Engineer: How does a nanobody grip a site made mostly of loops, where oily side chains sit among polar groups that must give up water on binding? The target is a DUF3892 domain-containing protein from Bacillus.

Target sequence: MEVEYLVGVQKNAFGEIMNFQTSSGRIISYRKAVQEIEDGLLSGYDLIPSHQSLPRIHAINMDNGLMNELPPF

Starting nanobody: QVQLVESGGGLVQAGGSLRLSCTASGRTSGILFMAWFRQAPGKEREFLATVILTLDTTYYMDSVKGRFTISRDKGKNTVYLQMDSLKPEDTAVYYCTALQPGERLRLYWGQGTQVTVSS

Numbering runs sequentially along each chain, with no antibody scheme.

Analyst: Every structure and binding effect here is a computational judgment of a modelled interface, not a measurement. At the start, the binder's L32, F33, F47, T50 and I52 cover a nonpolar patch formed by the target's Y5, V7, L70, P71 and P72. CDR2 also reaches target Q21 and the S23 to G25 stretch, while CDR3 lies along Y5, Y45, N61, L66 and E69.

Engineer: Is L55S, in the binder's CDR2, a favourable mutation?

Analyst: No, it is predicted to be strongly unfavourable. Leucine rests against target Q21, S24 and G25, whereas serine leaves the complex without a reliable pose. A small polar group probably cannot replace that nonpolar cover.

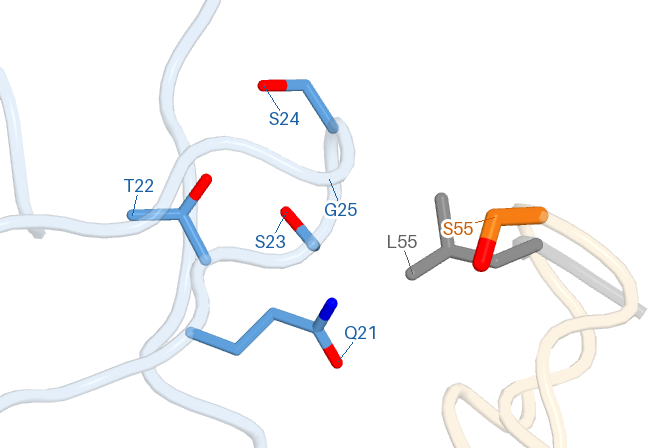
L55S beside target Q21 through G25, with the old side chain gray, the new one orange and target residues blue. These views use one predicted model apiece and draw its polar contacts as dashes; the text follows the consensus of the predictions, so the two can differ.

Engineer: How does binding shift, if at all, with R104K in CDR3?

Analyst: Predicted binding hardly moves. Lysine lies against target N61 as arginine does, so one long, positive side chain seems to serve as well as the other. The starting design remains the current lead.

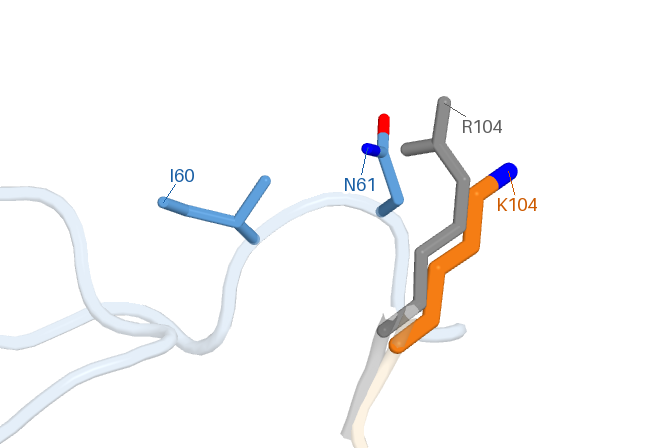
R104K with target I60 and N61.

Engineer: Is the binder worse after L55I?

Analyst: No, it is predicted to bind better. Isoleucine keeps the contacts with target Q21, S24 and G25, and the binder's neighbouring T54 now nestles against target S23. Branching close to the backbone may steady this turn of CDR2. This candidate becomes the current lead.

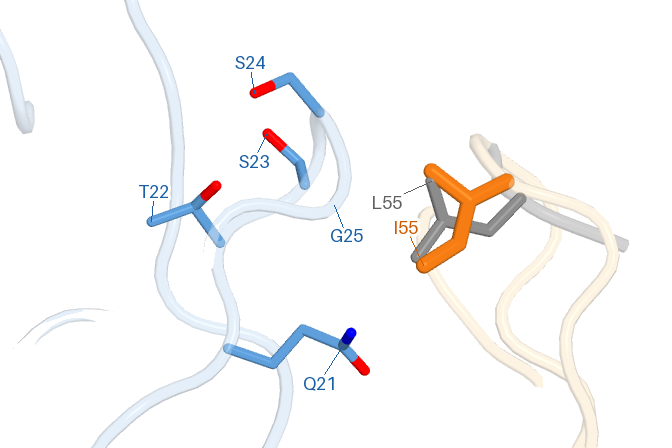
L55I with target Q21 through G25.

Engineer: Would one expect R106S, in CDR3, to bind less well than the current lead?

Analyst: No, comparable binding is expected. Arginine only grazes target M62 and serine only grazes N61, so there seems little to lose or gain. The mutation is not kept.

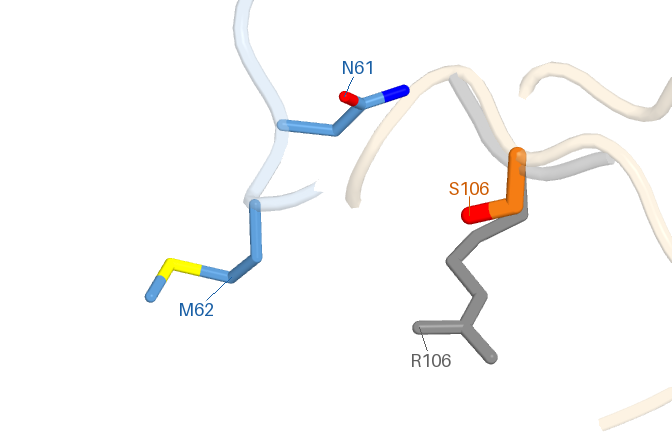
R106S with target N61 and M62.

Engineer: Are P101V and L107R, together in CDR3, favourable?

Analyst: Yes, the prediction is favourable. Valine sits against target Y5, as proline does. At binder position 107, leucine's packing with target L66 and E69 gives way to arginine's contact with M62 and a hydrogen bond to the E69 backbone. Meanwhile, binder I55 loses touch with target Q21, and binder W109 with E69. The new bond may help, but neither mutation appears alone, so the credit cannot be divided. Both enter the current lead.

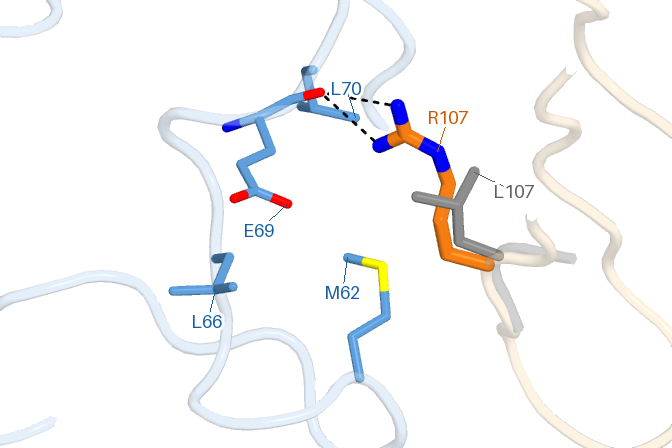
L107R with target M62, L66, E69 and L70.

Engineer: Which way does binding move with F33I in CDR1?

Analyst: Sharply downward, by prediction. The phenylalanine spans target V7, L70 and P71, and with isoleucine no dependable binding arrangement emerges. Being hydrophobic is apparently not enough here, and the ring's breadth probably matters.

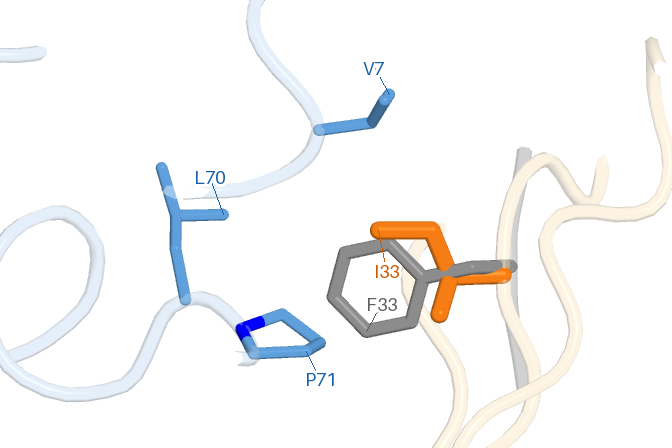
F33I with target V7, L70 and P71.

Engineer: Does I55W make a worse binder than the current lead?

Analyst: Yes, much worse in the model. Isoleucine fits against target S24 and G25, but the tryptophan candidate cannot be placed with confidence. Its large, rigid rings may not suit a spot so close to the target backbone.

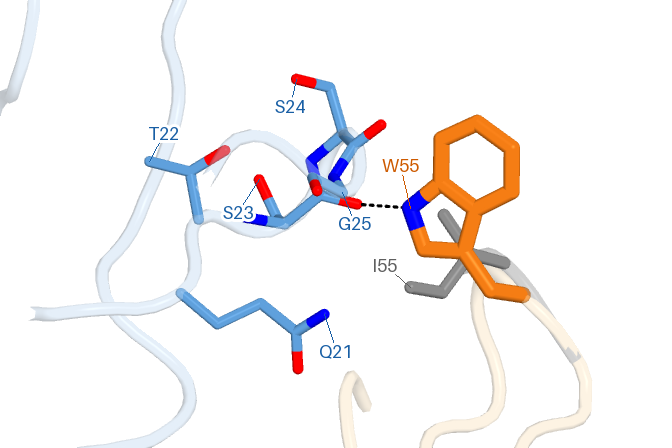
I55W with target Q21 through G25.

Engineer: Should we anticipate weaker binding from R106T?

Analyst: No, similar binding is anticipated. Arginine brushes target N61, and threonine makes no lasting contact. As with serine, this suggests that binder position 106 is peripheral. The current lead keeps its arginine.

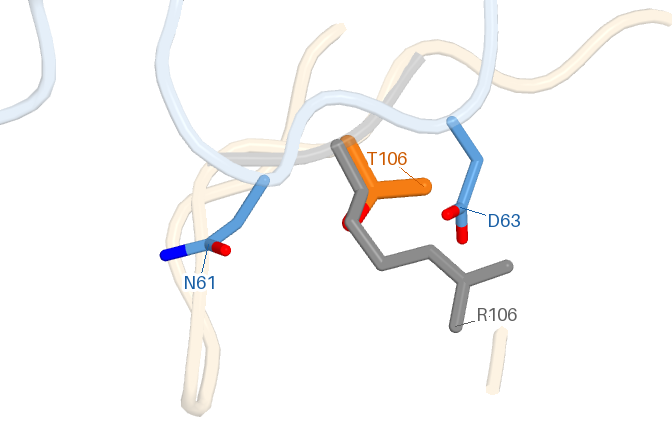
R106T with target N61 and D63.

Engineer: Is I55L, restoring the original residue, favourable?

Analyst: No, it is computed to be very unfavourable. Both isomers touch target S24 and G25, so the contacts do not explain the drop. It does agree with the earlier preference for isoleucine, now with a changed CDR3.

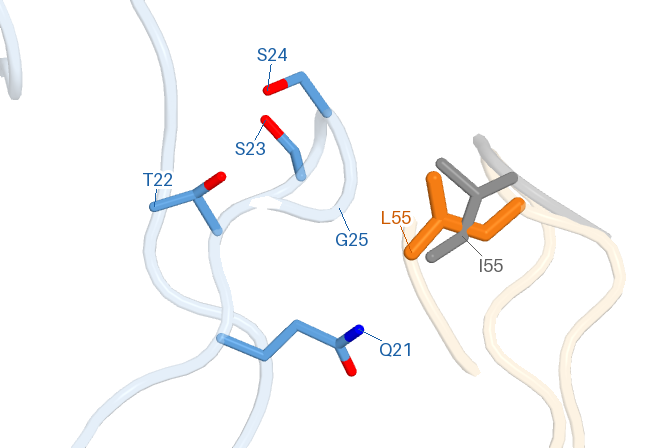
I55L with target Q21 through G25.

Engineer: What shift comes with I55F and L105A together?

Analyst: A large predicted fall. In the current lead, I55 meets target S24 and G25, while L105 in CDR3 leans on target Y5 and Y45. The double mutant has no trustworthy pose. Added bulk in one loop or lost hydrophobic cover in the other could be responsible, and this candidate cannot separate them.

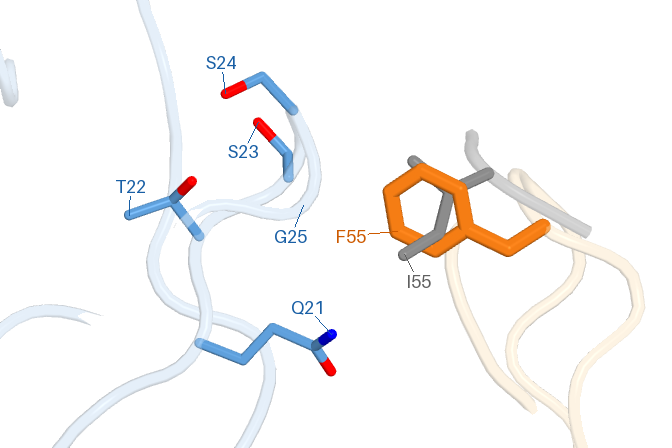
I55F with target Q21 through G25.

Engineer: Is the binder any worse with R104N?

Analyst: No, modelled binding improves. Arginine simply rests on target N61, while asparagine keeps that contact and adds a hydrogen bond. A short amide can both donate and accept, and it may meet the target's amide more readily than the long arginine or lysine. R104N joins the current lead.

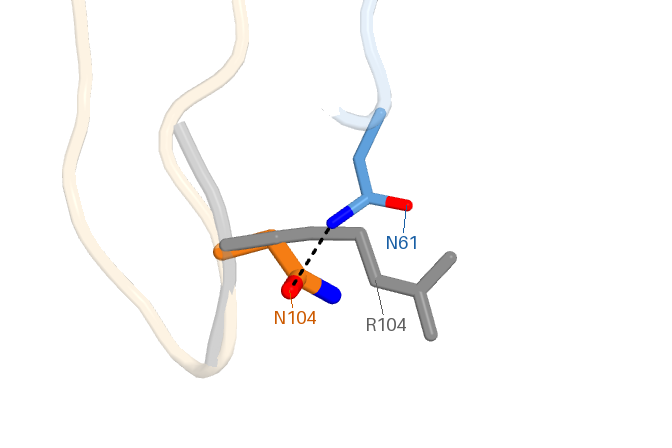
R104N with target N61.

Engineer: Would one expect Y59F, in CDR2, to bind less well?

Analyst: Yes, far weaker binding is expected. Phenylalanine still lies against target Q21 and F73, but loses tyrosine's hydrogen bond to Q21. Since only the hydroxyl is removed, that bond is the likely cause.

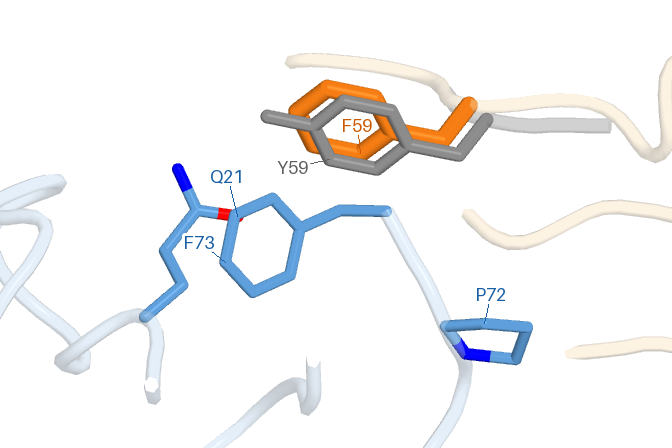
Y59F with target Q21, P72 and F73.

Engineer: Is I55F favourable on its own?

Analyst: No, it is predicted to be very harmful. The ring reaches target Q21 and S23 as well as isoleucine's S24 and G25, yet the wider contact does not pay, which suggests that shape matters more than area. Because I55F can do such damage alone, the earlier pair tells us little about L105A.

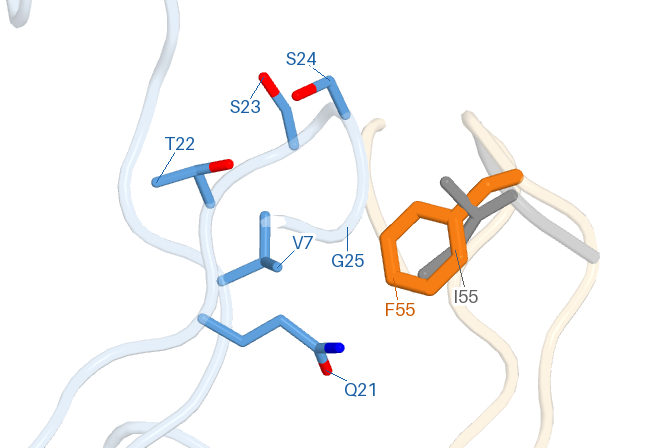
I55F with target V7 and Q21 through G25.

Engineer: How does binding shift with F33L plus R107Y?

Analyst: Downward, according to the prediction. Leucine retains target V7 and P71 but loses the ring's contact with L70. Tyrosine keeps the hydrogen bond that arginine makes to the target's E69 backbone, and also packs against that residue. The missing L70 contact is a plausible cause, though the pair alone cannot establish it.

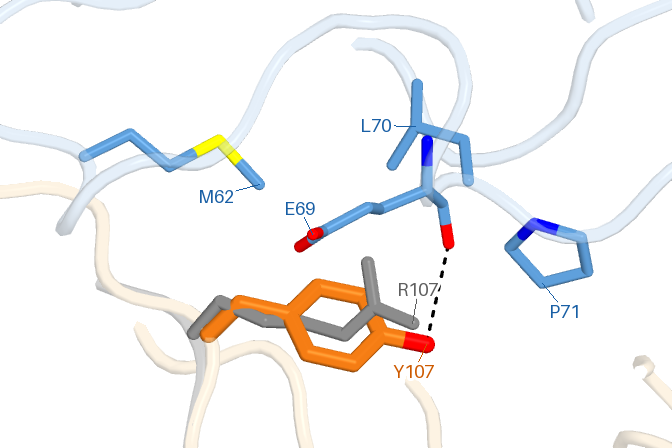
R107Y with target M62, E69, L70 and P71.

Engineer: Does F33L by itself leave a worse binder than the current lead?

Analyst: Yes, the predicted loss is large. Leucine again holds target V7 and P71 without reaching L70. New contacts elsewhere, from binder I55 to target Q21, L99 to M62 and R107 to E69, do not compensate. The pair falls less far, so R107Y appears to cushion F33L, though its effect alongside F33 is unknown.

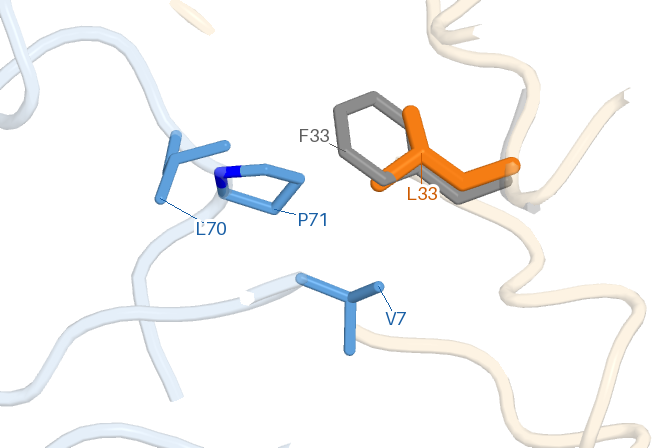
F33L with target V7, L70 and P71.

Engineer: Should we anticipate weaker binding from Y59W?

Analyst: Yes, weaker binding is anticipated, though the loss is smaller than with phenylalanine. Tryptophan keeps contact with target Q21 and F73, spreads onto G8, P71 and P72, and forms a hydrogen bond to the P72 backbone. Like phenylalanine, it loses the bond to Q21, and its new interactions seem to repay only part of that.

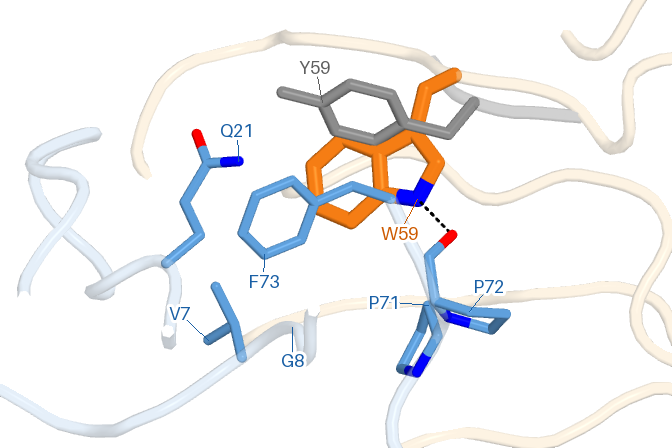
Y59W with target V7, G8, Q21, P71, P72 and F73.

Engineer: Which design comes out best overall?

Analyst: The one carrying L55I, P101V, R104N and L107R. It is predicted to bind far better than the starting nanobody, with a confidently modelled interface.

Final sequence: QVQLVESGGGLVQAGGSLRLSCTASGRTSGILFMAWFRQAPGKEREFLATVILTIDTTYYMDSVKGRFTISRDKGKNTVYLQMDSLKPEDTAVYYCTALQVGENLRRYWGQGTQVTVSS

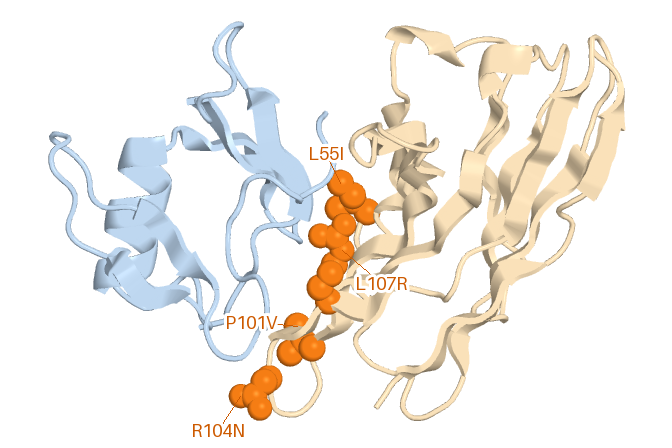
The final complex, with the target pale blue, the binder pale orange and side chains that differ from the start as orange spheres.

Engineer: So what does this target want from a binder?

Analyst: The predictions favour nonpolar cover of the right shape, with well-placed hydrogen bonds around it. On the binder, that means phenylalanine at 33 across target V7, L70 and P71, isoleucine at 55 against S24 and G25, tyrosine at 59 bonding to Q21, and asparagine at 104 pairing with N61. Valine at 101 on target Y5 and arginine at 107 on the E69 backbone are supported as a pair.

Binder L105 on target Y5 and Y45 also persists, as do the packing by L32, F47, T50 and I52, the bond from T54 to the target's S23 backbone and the salt bridge from R45 to target E69, although their individual worth is untested. Position 106 tolerates small polar residues. The predictions argue against replacing the ring at 33 with leucine or isoleucine, putting serine, leucine or an aromatic at 55, or giving up the hydroxyl at 59, even when a substitute touches more of the target.